# Antibody edits against a short-chain oxidoreductase

A valine on a target loop, lying between a proline and a serine, is the most distinctive residue of this site: side chains from both antibody chains gather around it. The target is an SDR family NAD(P)-dependent oxidoreductase from Pseudomonadota, possibly just one domain of it. All structures and binding outcomes here come from computation, not measurement.

Target sequence: MPRILITGTSSGFGRAIVAQFLDRGWEVIATMRNPSAEGLPVSDNLRLMPLDVTDADSIAAAVAEAGLSAA

Starting antibody Fv: VH: QVQLKESGPGLVAPSQSLSITCTVSGFSLTYNLDHWVRQPPGKGLEWLGVIWYDGSTAYNSALMSRLSINRDNSKSQVFLKLNSLQTDDTAIYYCARNSSEIQAGMAYWGQGTLVTVSA VL: DIQMTQSPASLSASVGETVTITCRASENIFKFLAWYQHKQGKSPQLLVYNANNLLEGVPSRFSGSGSGTQFSLKINSLQPEDFGSYYCQHFYRAPATFGGGTKLEIK

Here is the predicted structure of the unmutated complex.
Amino acid sequence: MPRILITGTSSGFGRAIVAQFLDRGWEVIATMRNPSAEGLPVSDNLRLMPLDVTDADSIAAAVAEAGLSAA
Amino acid sequence: QVQLKESGPGLVAPSQSLSITCTVSGFSLTYNLDHWVRQPPGKGLEWLGVIWYDGSTAYNSALMSRLSINRDNSKSQVFLKLNSLQTDDTAIYYCARNSSEIQAGMAYWGQGTLVTVSA
Amino acid sequence: DIQMTQSPASLSASVGETVTITCRASENIFKFLAWYQHKQGKSPQLLVYNANNLLEGVPSRFSGSGSGTQFSLKINSLQPEDFGSYYCQHFYRAPATFGGGTKLEIK
Repeated sequence: MPRILITGTSSGFGRAIVAQFLDRGWEVIATMRNPSAEGLPVSDNLRLMPLDVTDADSIAAAVAEAGLSAA
Repeated sequence: QVQLKESGPGLVAPSQSLSITCTVSGFSLTYNLDHWVRQPPGKGLEWLGVIWYDGSTAYNSALMSRLSINRDNSKSQVFLKLNSLQTDDTAIYYCARNSSEIQAGMAYWGQGTLVTVSA
Repeated sequence: DIQMTQSPASLSASVGETVTITCRASENIFKFLAWYQHKQGKSPQLLVYNANNLLEGVPSRFSGSGSGTQFSLKINSLQPEDFGSYYCQHFYRAPATFGGGTKLEIK
């Protein structure tokens, strides 16, 4: 099952993108500064993670948790 | 095998609180969503709420002021609490769970427990 | 909240007939929809997930179709064991509401 990390997912457009990937059978890691499931699909394939795109440690933590390491 | 079983009080008086425990066996709770659903006599299924693996919750809009869902991963248990009971809260209560392979659908259900709210 | 309008509310049919139950969502829910069978005295049973995927072990006479706002459950060659109630449910966002149900009675 393919996996994607998506930023900006607390907005209406971001939520729609999350739903589109879930609908297509992807595992989605939805990131936002303050995680909330509000407005997002009720799905086991959706994971929420905090992300501050201005903070290198926050970015590194999110990428590591998502399993998006350089293989 | 995945199994869910509800344990509840049976009979409860109005204005009191309902507590039901769902015990889950046969797999880890860490990445699964658990739902609560009820069916009042002669009526359809009513979704009550869900708890995510991280403890986040969402509730039925009509009940959210009275409803809470909690989870204890060390005991593989999910809990439903409904406060300020009324007679129309009489229903069979179910816990249910999505499968990790299913985007839309609850594949695992408990047997249900009848709760009667009566003076 | 997303409203799920299920029709018909009740349905009578003979063994061997083909029946169709429909569900309409008040807004686009993509394929975030499931169908359940609920027989009296038993727990609901998942039939179809993600709108059109038949759960392993469900007879092939059941099928789901649709996306967006219009969805159908079709039962070909109806059998005596198919009587009971049927529900759709969406998972697009909380609350994950059910349709009102369809009671299927076998003549």

HC and LC denote the antibody's heavy and light chains, each numbered sequentially. In the starting model, HC Leu33, Val50 and Trp52 and LC Phe91 surround the valine, target Val42. LC CDR1 lies against the target helix carrying Ala19 and Asp23, while HC CDR1 reaches target Asp44 and Arg47. Each mutant is compared with its parent, the best design up to that point.

## LC Tyr92→Trp

LC Tyr92→Trp is predicted to weaken binding. The tyrosine, in CDR3, rests against target Ala19, whereas the mutant cannot be placed reliably on the target. The larger indole may be hard to fit beside the helix, though there are no dependable new contacts to confirm this.

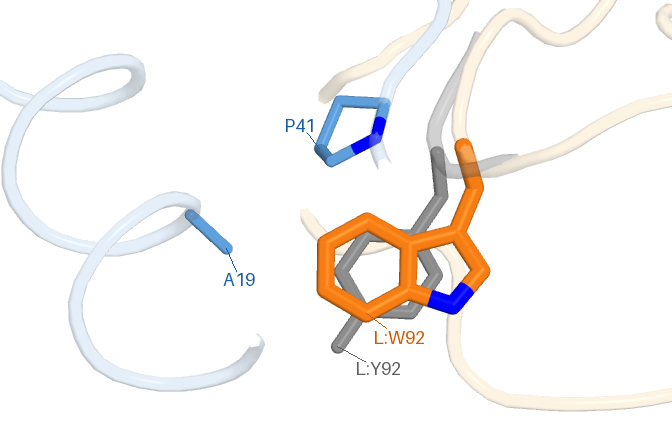
LC Tyr92→Trp near target Ala19 and Pro41, with the old side chain in gray, the new one in orange and target residues in blue. In every panel, a dashed line is a polar contact in that particular model; the text follows the consensus of the predictions, so the two can differ.

## HC Ser100→Thr

With HC Ser100→Thr, predicted binding is essentially unchanged. This CDR3 serine only grazes target Asp44 and Asn45. Threonine keeps the hydroxyl, adds a methyl and makes a backbone hydrogen bond to target Asn45, which seems to be worth little by itself.

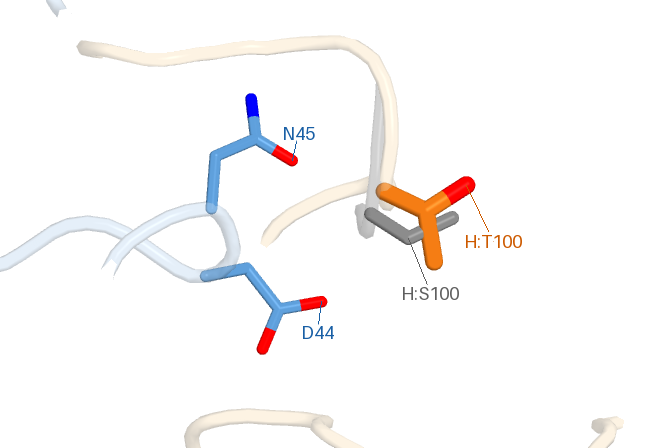
HC Ser100→Thr beside target Asp44 and Asn45.

## LC Phe91→Leu

Weaker binding is predicted for LC Phe91→Leu. In the parent, this CDR3 residue both covers target Val42 and forms a hydrogen bond with it, backbone to backbone. The mutant has no trustworthy bound model. Leucine is still hydrophobic, so the ring's size and flat shape may be what holds this arrangement together.

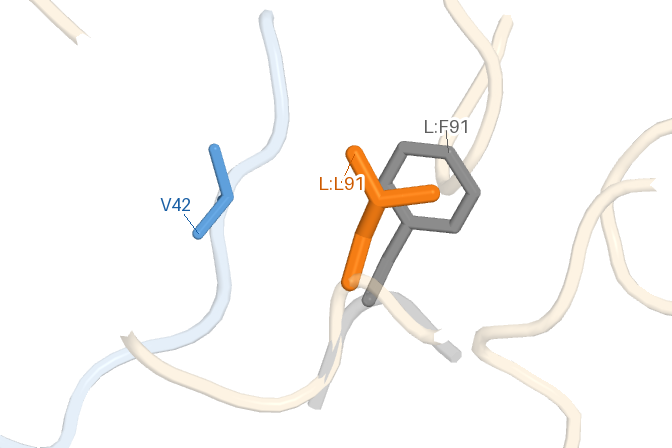
LC Phe91→Leu next to target Val42.

## LC Phe32→Pro

The edit LC Phe32→Pro is expected to weaken binding. The CDR1 phenylalanine spans target Ala19, Leu22 and Asp23 on the helix and Pro41 on the loop. With proline, the position of the antibody becomes uncertain. Proline removes the ring and also constrains the backbone, and either could be responsible.

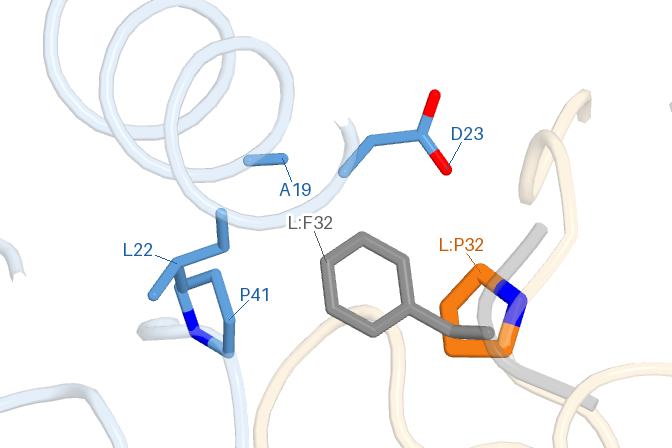
LC Phe32→Pro with target Ala19, Leu22, Asp23 and Pro41.

## LC Tyr92→Thr

LC Tyr92→Thr leaves predicted binding about where it was. Threonine gives up the contact with target Ala19 and only brushes the target loop from Gly39 to Val42. LC Phe30 now meets Ala19, which may compensate. Taken with the tryptophan result, this suggests that the position tolerates shrinking better than growing.

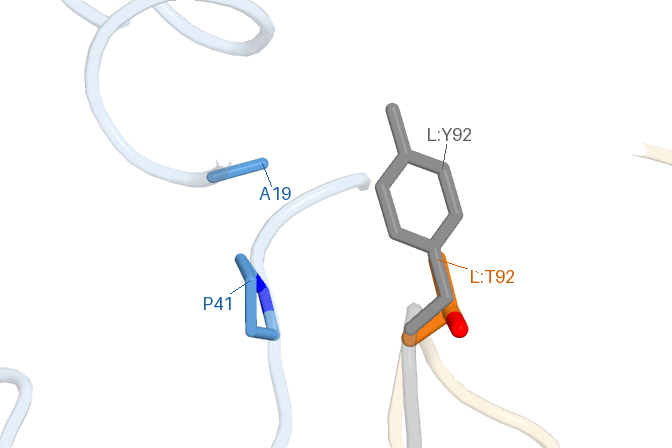
LC Tyr92→Thr near target Ala19 and Pro41.

## HC Ser100→Ala

No real change in binding is predicted for HC Ser100→Ala. Alanine sits at the fringe of target Asp44 and Asn45, just as serine does, so the hydroxyl appears dispensable.

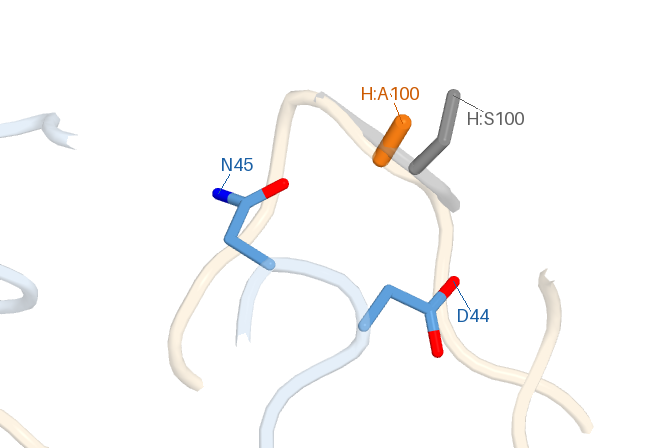
HC Ser100→Ala alongside target Asp44 and Asn45.

## HC Val50→Trp

HC Val50→Trp is predicted to weaken binding severely. The CDR2 valine makes a compact hydrophobic contact with target Val42, and no convincing complex emerges with tryptophan. Since other antibody side chains already crowd around Val42, there is probably no room for an indole.

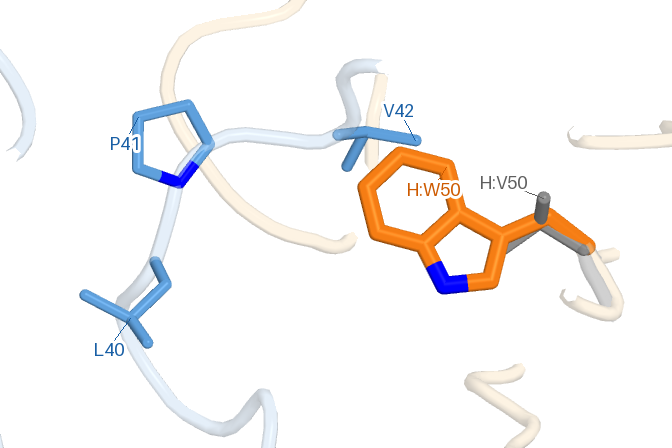
HC Val50→Trp laid onto the parent's pose, with target Leu40, Pro41 and Val42.

## LC Arg93→His

Predicted binding weakens with LC Arg93→His. Both residues lie against target Gly39 from CDR3. In the mutant, LC Tyr92 also gains a contact with target Pro41 and a main-chain hydrogen bond with target Val42, so the contacts do not explain the loss. The starting design remains the parent.

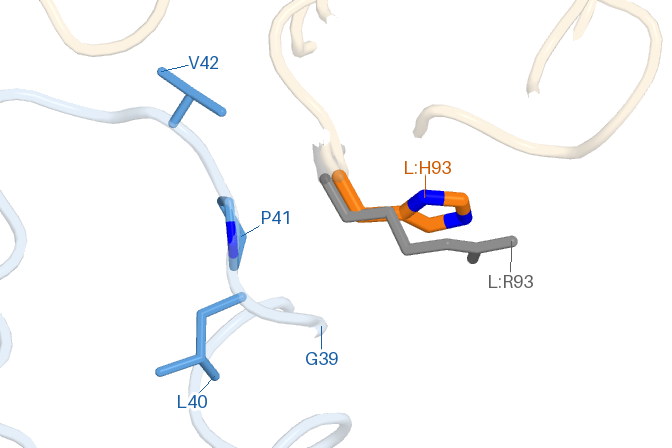
LC Arg93→His by the target loop from Gly39 to Val42.

## HC Ser100→Arg

HC Ser100→Arg is predicted to strengthen binding. Where serine hardly engages the target, arginine reaches Glu27 on a target strand and forms a salt bridge. It also makes a backbone hydrogen bond to target Asn45. Threonine makes such a bond without benefit, so the salt bridge is the likelier source of the gain, apparently outweighing the nearby like charges of target Arg3 and Arg47. This mutant becomes the parent.

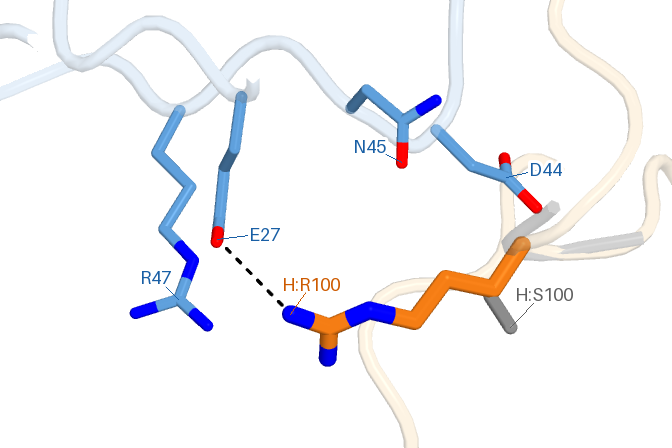
HC Ser100→Arg with target Glu27, Asp44, Asn45 and Arg47.

## LC Phe30→Leu

Stronger binding is predicted for LC Phe30→Leu. The CDR1 phenylalanine touches target Gln20 and Asp23; leucine keeps these contacts and extends to target Ala19. In addition, LC Lys31 forms a salt bridge with target Asp23, and HC Gln103 gains a hydrogen bond to the backbone of target Trp26. The smaller, branched side chain may let the antibody settle better against the helix. The parent now carries both HC Arg100 and LC Leu30.

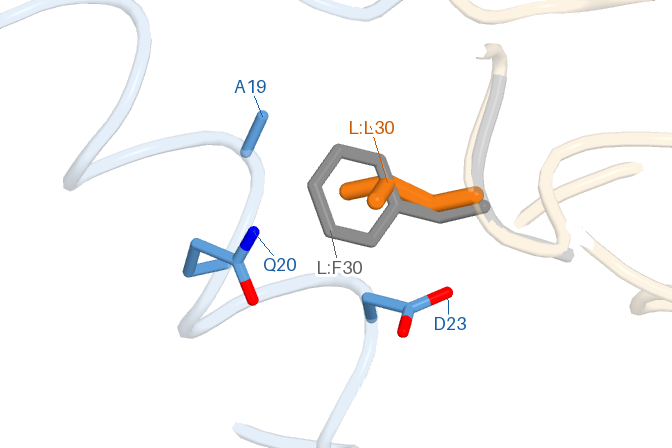
LC Phe30→Leu against target Ala19, Gln20 and Asp23.

## LC Arg93→Lys

LC Arg93→Lys makes little difference to predicted binding, and arginine is kept. Lysine preserves the contact with target Gly39. Its resemblance to arginine, set against the histidine result, hints that length, flexibility or positive charge matters here.

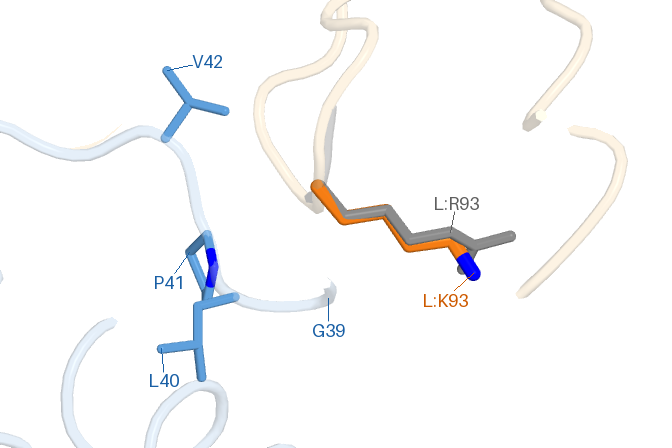
LC Arg93→Lys near target Gly39, Leu40, Pro41 and Val42.

## LC Leu30→Arg

For LC Leu30→Arg, the prediction is weaker binding. Arginine retains leucine's contacts with target Ala19, Gln20 and Asp23 and adds a hydrogen bond to Gln20. However, the salt bridge between LC Lys31 and target Asp23 disappears. A second positive charge beside the lysine may disturb that pairing, costing more than the hydrogen bond returns.

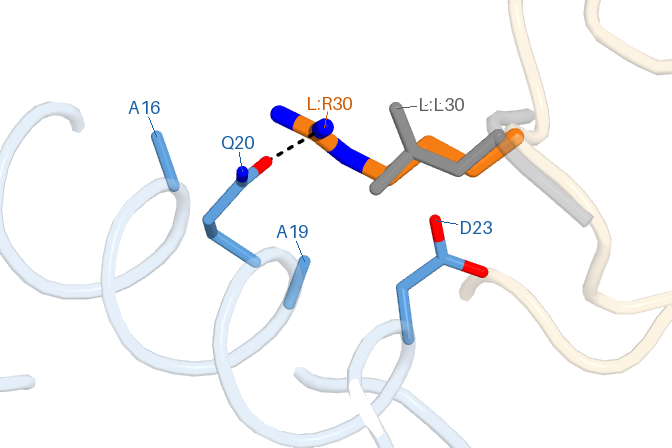
LC Leu30→Arg with target Ala16, Ala19, Gln20 and Asp23.

## HC Leu33→Ile

Binding is predicted to hold steady with HC Leu33→Ile. Like the CDR1 leucine, isoleucine lies against target Val42 and Ser43 and makes a backbone hydrogen bond to target Asp44. It no longer packs against Asp44, and HC Tyr53 stops packing against target Arg47, but neither loss appears costly. Leucine stays.

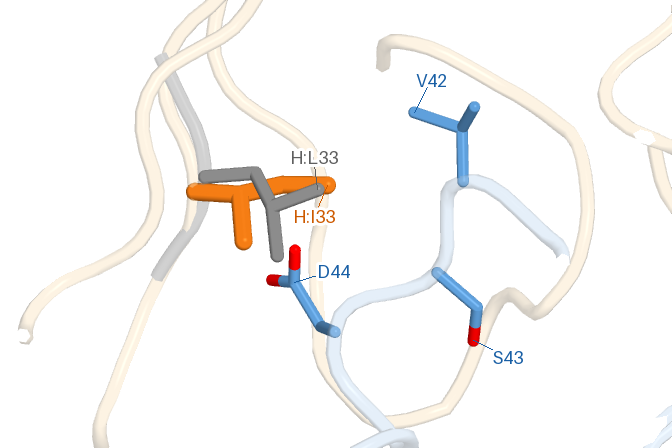
HC Leu33→Ile beside target Val42, Ser43 and Asp44.

## HC Tyr53→Leu

HC Tyr53→Leu has no clear effect on predicted binding. In the parent, this CDR2 tyrosine leans on target Arg47 and forms a hydrogen bond with the backbone of target Leu48. Leucine makes no lasting target contact, and HC Gln103 loses its bond to target Trp26 and its packing against target Asn45. These interactions seem to contribute little overall, and the parent is unchanged.

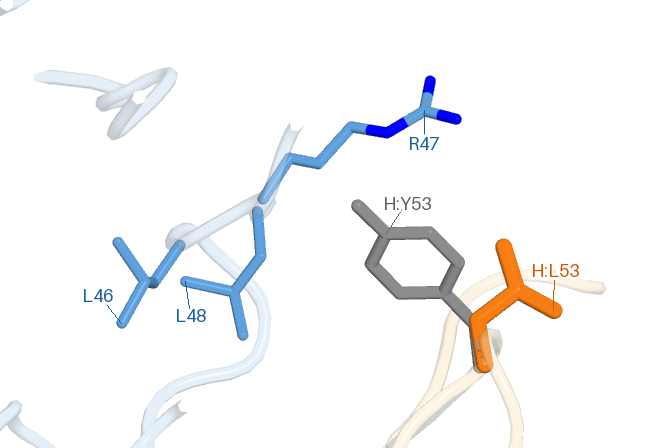
HC Tyr53→Leu near target Leu46, Arg47 and Leu48.

## HC Asp54→Asn

Predicted binding is much the same after HC Asp54→Asn. The CDR2 aspartate only skims target Leu48, and asparagine is similarly marginal near target Pro35 and Leu48. HC Gln103 again loses its bond to the backbone of target Trp26. Charge at this outlying position seems unimportant, and the edit is not carried forward.

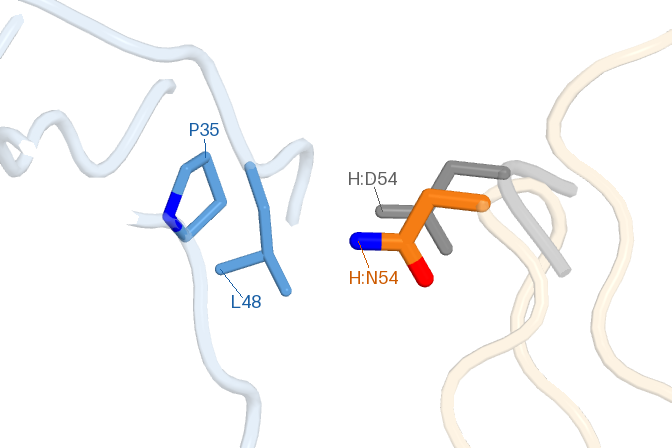
HC Asp54→Asn with target Pro35 and Leu48.

## The resulting design

The best design overall carries HC Ser100→Arg/LC Phe30→Leu. It is predicted to bind far more strongly than the starting antibody, with moderate confidence in the modelled interface.

Final sequence: VH: QVQLKESGPGLVAPSQSLSITCTVSGFSLTYNLDHWVRQPPGKGLEWLGVIWYDGSTAYNSALMSRLSINRDNSKSQVFLKLNSLQTDDTAIYYCARNSREIQAGMAYWGQGTLVTVSA VL: DIQMTQSPASLSASVGETVTITCRASENILKFLAWYQHKQGKSPQLLVYNANNLLEGVPSRFSGSGSGTQFSLKINSLQPEDFGSYYCQHFYRAPATFGGGTKLEIK

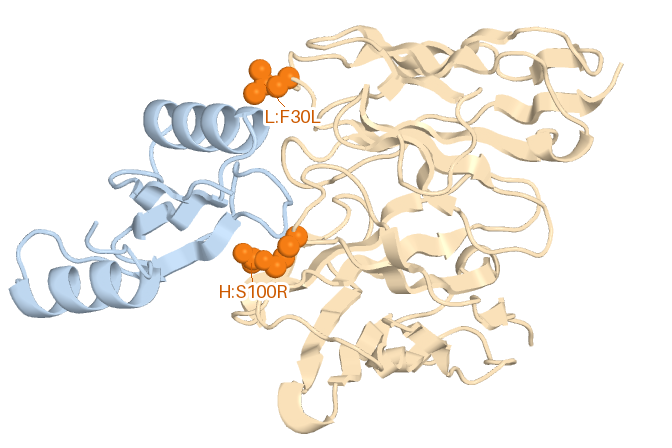
The whole final complex, with the target in pale blue, the antibody in pale orange and the side chains that differ from the start as orange spheres.

## What this target wants from a binder

The predictions favor a closely fitted hydrophobic surround for target Val42: a small side chain at HC Val50, an aromatic ring at LC Phe91, and leucine or isoleucine at HC position 33. LC Phe32 is worth keeping as the link between the target's helix and loop. HC Trp52 at target Val42, HC Asn32 at target Asp44 and HC Gln103 at target Leu22 and Asn45 also form part of the interface, but remain untested.

Around this core, the models favor positive side chains that reach the target's acidic residues: HC Arg100 to Glu27, and LC Lys31 to Asp23. Leucine suits LC position 30 better than phenylalanine or arginine, and LC position 93 accepts arginine or lysine. HC positions 53 and 54 tolerate the edits tried, as does LC position 92 with threonine.

The predictions argue most strongly against tryptophan at HC position 50. In the LC, they also disfavor arginine at 30, proline at 32, leucine at 91, tryptophan at 92 and histidine at 93. An added hydrogen bond does not by itself signal stronger predicted binding; both gains here come with a new salt bridge.